# Nanobody substitutions at the surface of a biotin carboxyl carrier protein

Target, the biotin carboxyl carrier protein subunit of Thermoprotei acetyl-CoA carboxylase (possibly one domain of it): MRRKFRVVLDGEVYEVEVEVEEGLSDLETLLRSLQTGIVRSVSTTGREVGARAEGAIQAPITGRVVEVRVKAGEMVDAGSTLVVMEAMKTRVEVRAPKRGRVREVYVKAGDVVKQGDPLLALA

Starting binder, a 116-residue nanobody: QVQLQESGGGLVQAGGSLRLSCVASGRSISDDANVWFRQAPGKERKFVAAILGYVLLYAESVKGRFTISRDNAKNTVHLQMNSLKPEDTAVYYCHSLDLDSDEHYWGKGTQVTVSS

The predicted pose of the binder on its target:
């Protein structure tokens, strides 16, 4: 996985790293961002939301919510699609990591969210 | 020794369906990024779909038509391809990426041909 960075030093622009703009390199960058978001959401417990923290499904990546496929009160199985997002021109489906009831939905279609933002609470 | 083996390719008429499978041996792929790529003759290899944990990714060109899934008990990744178009004609490659170690594993590919 590679990233391209531009460093400005004394008014001069330098390229300091290797980046492949599209294809496999872009995908690998997206996958690594998603991995970070997935690990973070597993580690986070009850940060700022008044509901119990161990049910919160967080945005795995910064992007736009395209569709919310569940409602508060709905029972979902592990693997059920909860939220569809778009990030880096890629459709991202966020699925339930476990069977549970949707307690609250924090987002709607059109919302822009940051990695780590709560999407919904699953109990 | 890690091996990925694709199957399920073939010739199908436009509008038809195929189901690809990628069976892994030598390691569990459930914690990897499991990816399908495709390559048409004379073209670059392109992303199709991926699964990582509870997150699924799809290229815009296949959204709504293709579904990626994983069967952890069989160490297998699937690609259900519906509403096939001639533009979907390509060799389809299974890829597994261990993001922690940067190890990349590739299958040999399976041909999908969609006729008009």
């Amino acid at each position: 996985m590679r990233r391209k960075f531009r460093v400005v030093l004394d008014g001069e622009v330098y390229e300091v790293e290797v980046e492949v703009e599209e294809g496999l390199s872009d995908l690998e960058t997206l996958l690594r961002s998603l991995q970070t978001g997935i690990v973070r959401s597993v580690s986070t417990t009850g940060r700022e939301v008044g509901a119990r923290a161990e049910g919160a499904i967080q945005a795995p990546i910064t992007g736009r919510v395209v569709e919310v496929r569940v409602k508060a009160g709905e029972m979902v199985d592990a693997g059920s699609t909860l939220v569809v997002m778009e990030a880096m021109k890629t459709r991202v489906e966020v699925r339930a990591p476990k069977r549970g009831r949707v307690r609250e939905v924090y987002v709607k279609a059109g919302d822009v969210v940051k990695q780590g933002d709560p999407l919904l609470a699953l109990a | 020794q890690v091996q990925l083996q694709e199957s399920g390719g073939g010739l199908v008429q436009a509008g038809g369906s195929l189901r690809l499978s990628c069976v892994a041996s030598g390691r569990s792929i459930s914690d990897d990024a499991n990816v399908w790529f495709r390559q048409a003759p004379g073209k670059e290899r392109k992303f199709v779909a991926a699964i990582l944990g509870y997150v699924l990714l799809y290229a815009e060109s296949v959204k709504g038509r293709f579904t990626i899934s994983r069967d952890n008990a069989k160490n297998t990744v699937h690609l259900q391809m519906n509403s096939l178009k001639p533009e979907d004609t390509a060799v389809y490659y299974c890829h597994s990426l261990d993001l922690d170690s940067d190890e990349h594993y590739w299958g040999k590919g399976t041909q999908v041909t969609v006729s008009s």

The target site has a helical part, where Leu27, Leu31, Leu34 and Ile38 lie among the polar Glu28, Arg32 and Gln35, and a strand running from Thr90 to Arg95. Numbering is sequential along each chain, not by an antibody scheme. All structures, and all gains, losses and neutral effects, are computed rather than measured. Each variant is compared with the baseline, the best design so far. Initially this is the starting nanobody, which has no reliably predicted binding mode.

## CDR3 and CDR2 at the helix and strand

Once the L97W variant is considered, binding is expected to increase greatly, and it becomes the baseline. The binder now takes a defined position, with Trp97 of CDR3 against target Glu28, Leu31 and Arg32. The broad indole plausibly covers the leucine and the aliphatic stems of its charged neighbors better than a smaller side chain can.

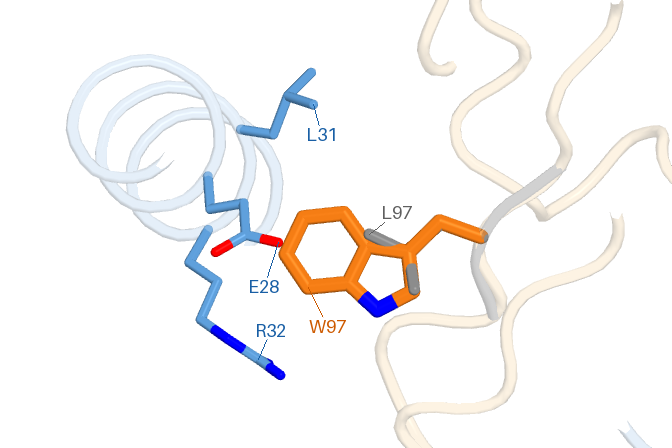
L97W beside target Glu28, Leu31 and Arg32, with the old binder laid onto the new pose (old side chain gray, new orange, target blue). These views use one predicted model apiece and draw its polar contacts as dashes; only those that persist from model to model count as bonds in the text.

What is modeled next is L56Y/Y58F in CDR2, which appears to enhance binding and is carried forward. Binder positions 56 and 58 keep their backbone hydrogen bonds to target Glu93 and Arg91, respectively. Leu56 touches target Glu93 and Arg95, whereas Tyr56 rests on Arg95 alone, where a ring may suit the guanidinium group. Phe58 keeps the tyrosine's contacts, and neither substitution can be credited separately.

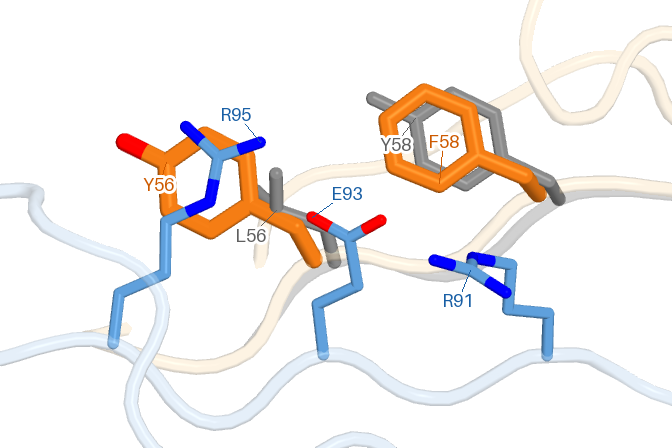
L56Y/Y58F with target Arg91, Glu93 and Arg95.

Swap in D100F and the nanobody is predicted to bind much like the baseline, which stays. A hydrogen bond to target Gln35 gives way to ring contact with that residue, and binder Leu99 loses its backbone hydrogen bond to target Arg32. The new packing may roughly repay the lost polar interactions.

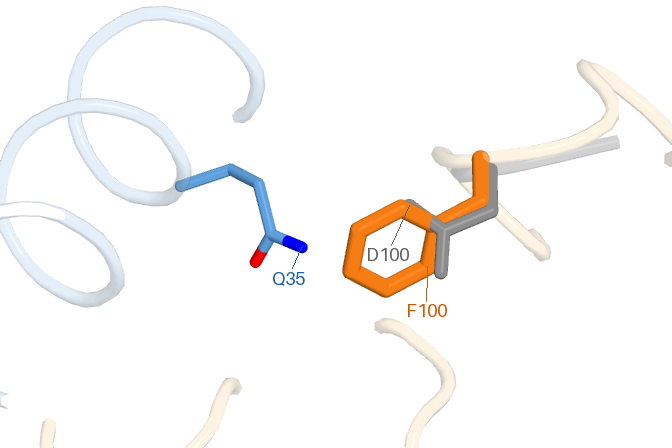
D100F with target Gln35.

Per the model, F58Y/D100L probably impairs recognition and is not kept. Binder Tyr58 preserves the strand contacts, but Leu100 only grazes target Gln35. Unlike phenylalanine, leucine may offer too little in return for the aspartate's hydrogen bond, although the restored hydroxyl at position 58 could also contribute.

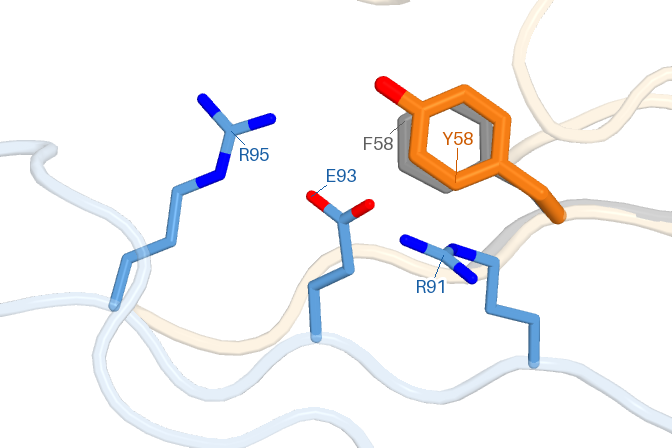
F58Y with target Arg91, Glu93 and Arg95.

Upon A33V/Y56R, the complex is predicted to form far less readily, and the binder can no longer be placed reliably. In the baseline, Ala33 of CDR1 meets target Leu31, and Tyr56 lies against target Arg95. Valine might crowd the helix, and arginine might repel Arg95, but the two effects cannot be separated.

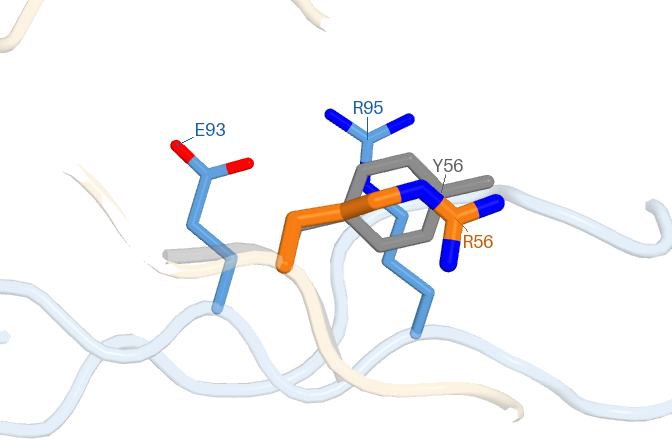
Y56R with target Glu93 and Arg95.

With the L52Y/G53A variant, binding is expected to increase, and both substitutions enter the baseline. Binder Tyr52 retains the leucine's contacts with target Leu34, Gln35 and Ile38 but gives up Leu31. Ala53 reaches target Ile38, where glycine has no steady contact, while binder Val55 leaves that residue. The ring, the added methyl or both may fit this end of the helix better.

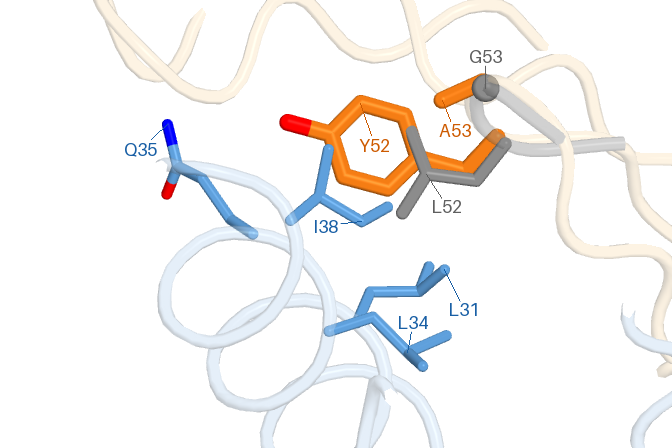
L52Y/G53A with target Leu31, Leu34, Gln35 and Ile38.

## The interface rim and the CDR2 surface

The modeled substitution H104R appears to leave binding essentially unaffected and is not adopted. Binder His104 touches target Phe5, whereas Arg104 forms a salt bridge with target Glu28. Binder Trp106 also loses Phe5, so the new charge pair may merely offset lost aromatic contact.

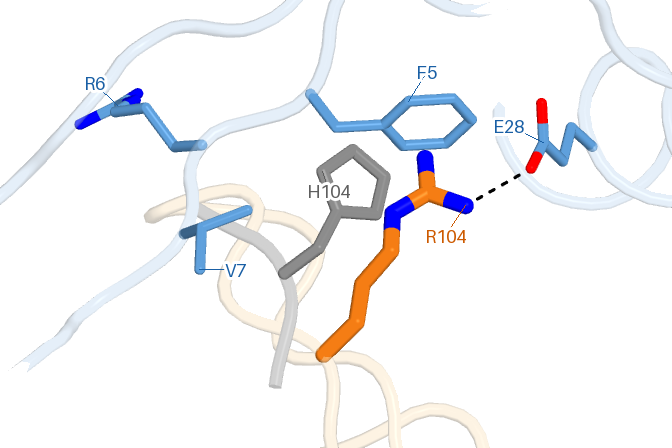
H104R with target Phe5, Arg6, Val7 and Glu28.

Swap in Y52W/F58Y and the nanobody ends up a much weaker predicted binder. Both positions keep their partners, so the local contacts do not explain the drop. Farther away, binder Glu44 and Trp106 lose packing with target Glu21 and Phe5, respectively, perhaps because the larger side chains alter how the binder sits.

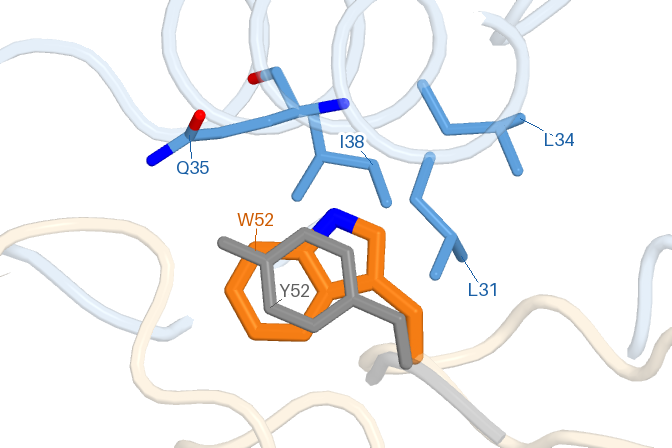
Y52W with target Leu31, Leu34, Gln35 and Ile38.

Per the model, Y56L/D102Y probably impairs recognition severely. Binder Leu56 still holds the strand, but Tyr102 finds no steady partner, whereas Asp102 forms a salt bridge with target Arg32. Losing that charge pair is a likely cost, possibly compounded by removing the ring at position 56.

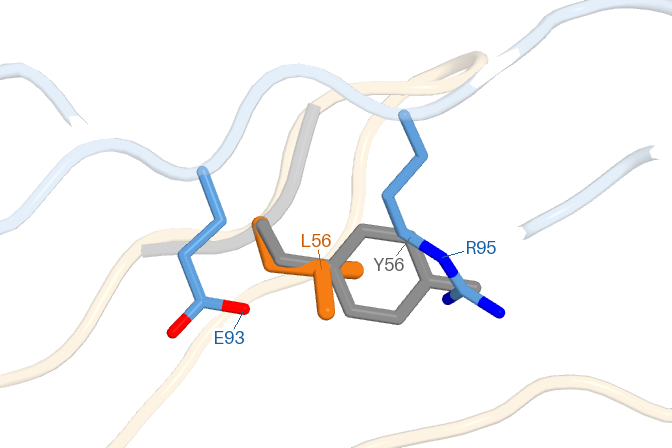
Y56L with target Glu93 and Arg95.

Upon S28D, the complex is computed to form about as readily, and the baseline is unchanged. Neither serine nor aspartate at this CDR1 position makes lasting contact with the target, which probably explains why the added charge is tolerated.

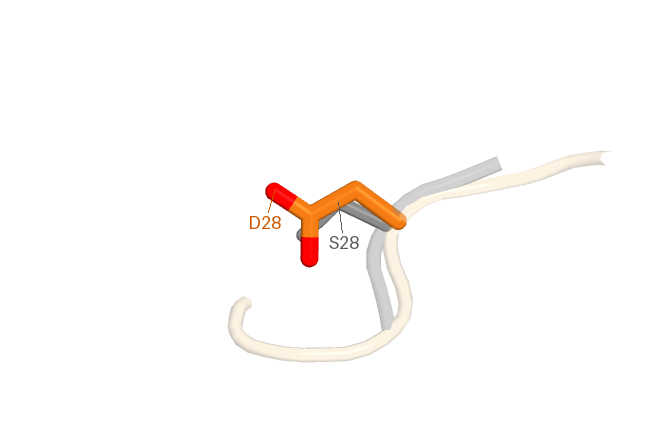
S28D, with no target residue near enough to draw.

For the V55T/L99H variant, binding is expected to decrease sharply. Binder Thr55 keeps target Leu34 but loses Pro60. His99 touches and hydrogen-bonds to target Gln35, but lacks the leucine's packing against Leu31 and Arg32 and its backbone bond to Arg32. The binder shifts, separating its Tyr54 from target Ile38 and Val94, and its Leu57 from Val92. Added polarity seems poorly suited to at least one of these positions.

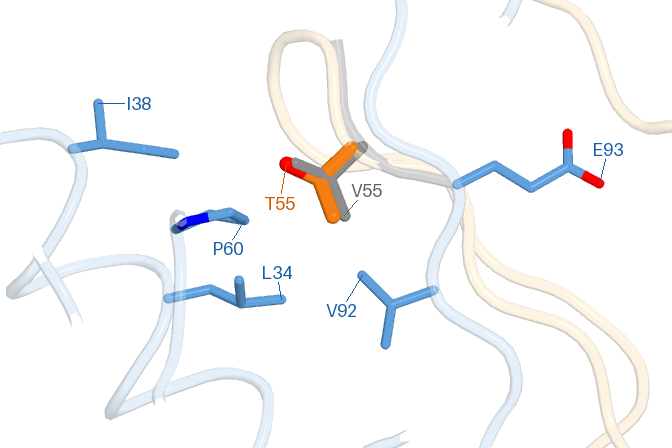
V55T with target Leu34, Ile38, Pro60, Val92 and Glu93.

What is modeled in this case is Y54H/V55S, and it appears to impair binding greatly. Binder His54 keeps its backbone bond to target Arg95 and contact with Pro97, but loses Ile38 and Val94, while Ser55 loses target Pro60. Elsewhere, binder Trp97 leaves target Arg32, and binder Asp102 approaches the like-charged target Glu28. The smaller, more polar pair probably covers this hydrophobic patch poorly.

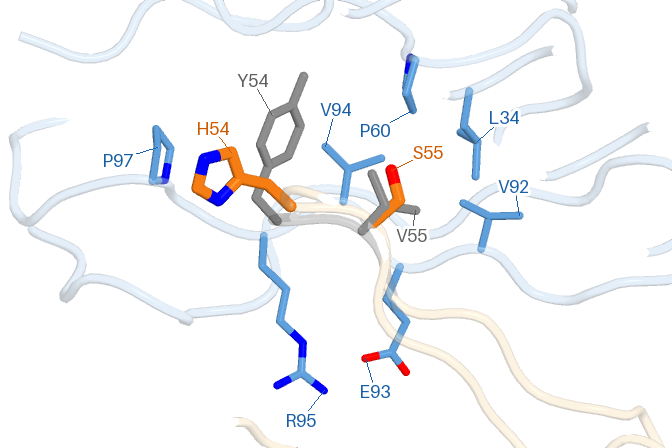
Y54H/V55S with target residues including Leu34, Pro60, Val94, Arg95 and Pro97.

## Strand pairing and the helix face

Swap in V35I/F58L and predicted binding ends up much weaker. Binder Ile35 meets target Leu27 more fully than valine does, but Leu58 loses the backbone bond to target Arg91 and scarcely reaches Arg91 or Glu93. Binder Trp106 also leaves target Phe5. The phenyl ring may help hold the backbones together, although crowding by Ile35 is not excluded.

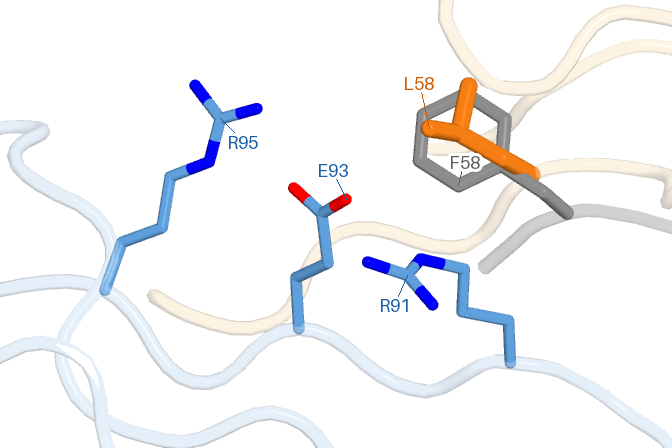
F58L with target Arg91, Glu93 and Arg95.

Per the model, F58R/W97D probably impairs recognition severely, leaving no dependable binding mode. The binder loses aromatic contacts on both the strand and the helix. In the baseline geometry, its Arg58 would lie near target Arg91 and its Asp97 near target Glu28, so repulsion may add to the cost.

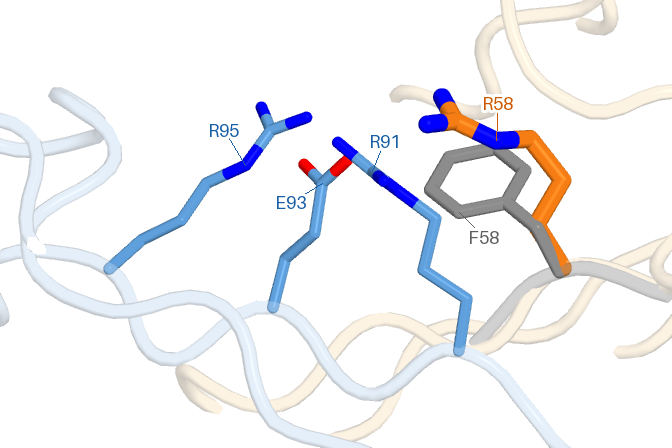
F58R laid onto the earlier design's pose, with target Arg91, Glu93 and Arg95.

Upon Y52L/Y56L, the complex is predicted to form less readily. The restored leucines contact the same target residues as the tyrosines: Leu34, Gln35 and Ile38 on the helix, and Glu93 and Arg95 on the strand. The contacts therefore do not explain the loss, though the broader surface of one or both rings may matter.

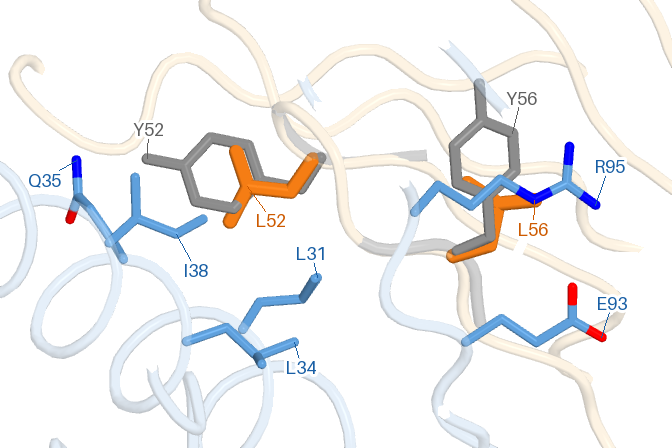
Y52L/Y56L with target Leu31, Leu34, Gln35, Ile38, Glu93 and Arg95.

With the S101A variant, binding is expected to stay about level with the baseline, which is retained. Neither side chain at this CDR3 position steadily engages the target, so the hydroxyl seems dispensable.

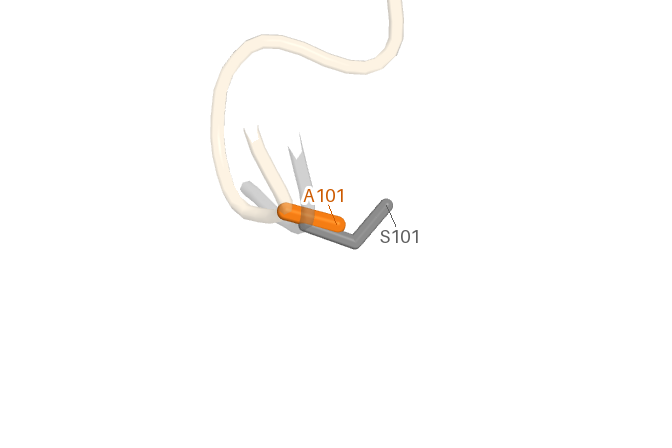
S101A, with no target residue near enough to draw.

The modeled pair L57I/F58W appears to impair binding greatly, and no credible placement emerges. In the baseline, binder Leu57 bridges target Leu30, Leu31 and Leu34 on the helix and Thr90 and Val92 on the strand, beside the pairing of binder Phe58 with Arg91. A β-branched isoleucine, a bulkier indole or both may fit this junction badly despite being hydrophobic.

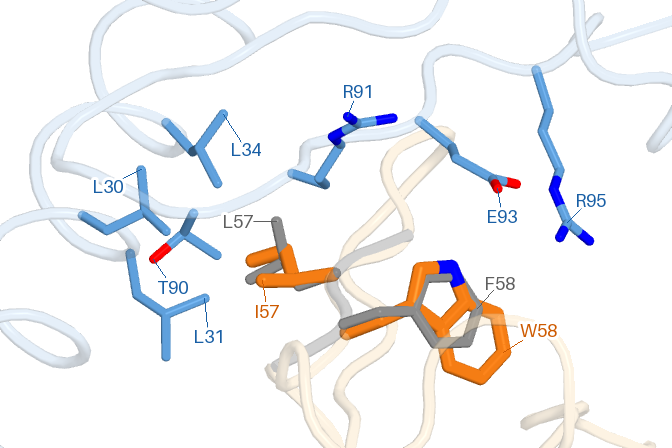
L57I/F58W with target residues including Leu30, Leu31, Leu34, Thr90, Arg91 and Glu93.

## The CDR3 flank

Swap in D102V and the nanobody ends up a weaker predicted binder. The salt bridge to target Arg32 becomes a glancing contact. Binder His104 and Trp106 also lose target Phe5, and binder Glu44 no longer rests against target Glu21. This single substitution suggests that the charge pair helps seat CDR3.

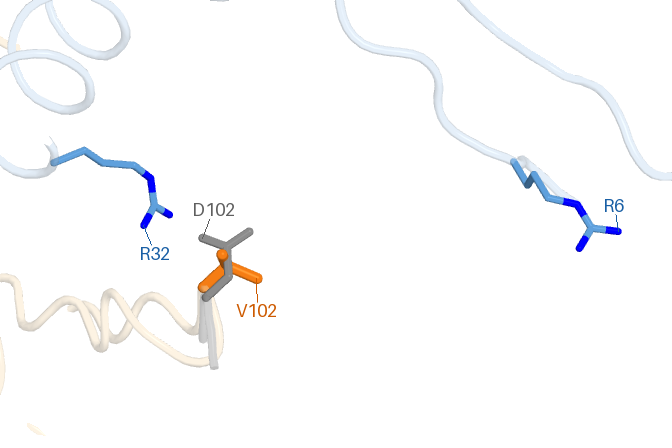
D102V with target Arg6 and Arg32.

Per the model, Y105L probably leaves recognition intact, and the baseline stands. Binder Tyr105 only brushes target Val8, and leucine makes no steady contact, so this ring seems to contribute little.

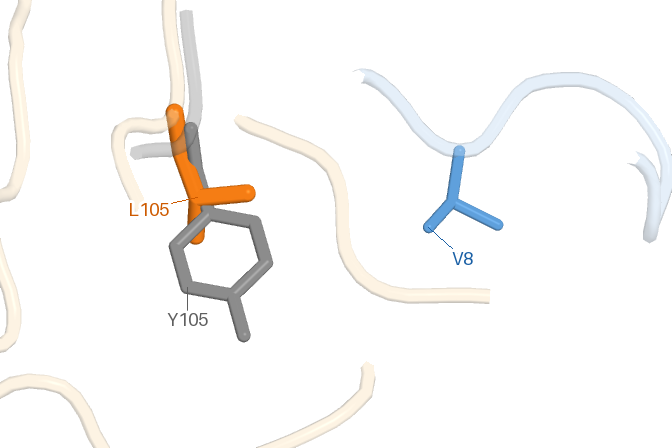
Y105L with target Val8.

## The assembled interface

The best design is L52Y/G53A/L56Y/Y58F/L97W. It is predicted to bind far better than the starting nanobody, with moderate confidence in the modeled interface.

Final sequence: QVQLQESGGGLVQAGGSLRLSCVASGRSISDDANVWFRQAPGKERKFVAAIYAYVYLFAESVKGRFTISRDNAKNTVHLQMNSLKPEDTAVYYCHSWDLDSDEHYWGKGTQVTVSS

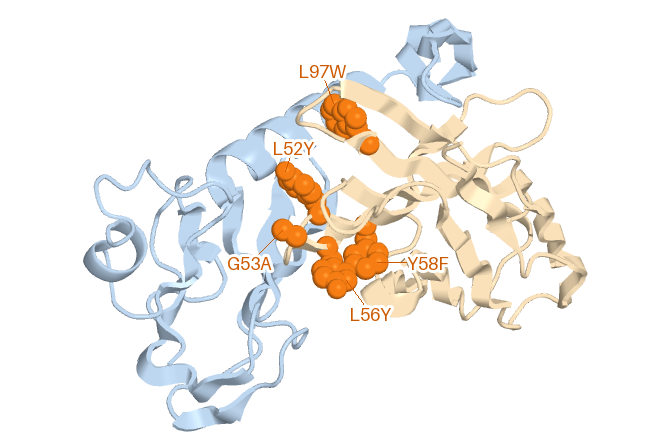
The whole final complex, with the target pale blue, the binder pale orange and side chains that differ from the start as orange spheres.

The predictions favor a binder that covers the target's helix while pairing with the backbone of its strand. On the helix, the clearest preference is for tryptophan at binder position 97, supported by Leu99 and by an aspartate at 102 facing target Arg32. Binder Tyr52 and Ala53 are favored as a pair near target Ile38. Along the strand, the preferred binder pattern alternates aromatic Tyr54, Tyr56 and Phe58, which make backbone hydrogen bonds, with aliphatic Val55 and Leu57. Much of this CDR2 evidence comes from paired substitutions, so individual contributions remain uncertain.

Binder positions 28, 101 and 105 tolerate the substitutions tried, and D100F and H104R exchange contacts without predicted gain. The predictions disfavor removing the Asp102 salt bridge. They also disfavor variants that put polar side chains on the hydrophobic patches, place arginine opposite the strand's arginines, or alter bulk and branching at the closely fitted binder positions 33, 52, 57 and 58.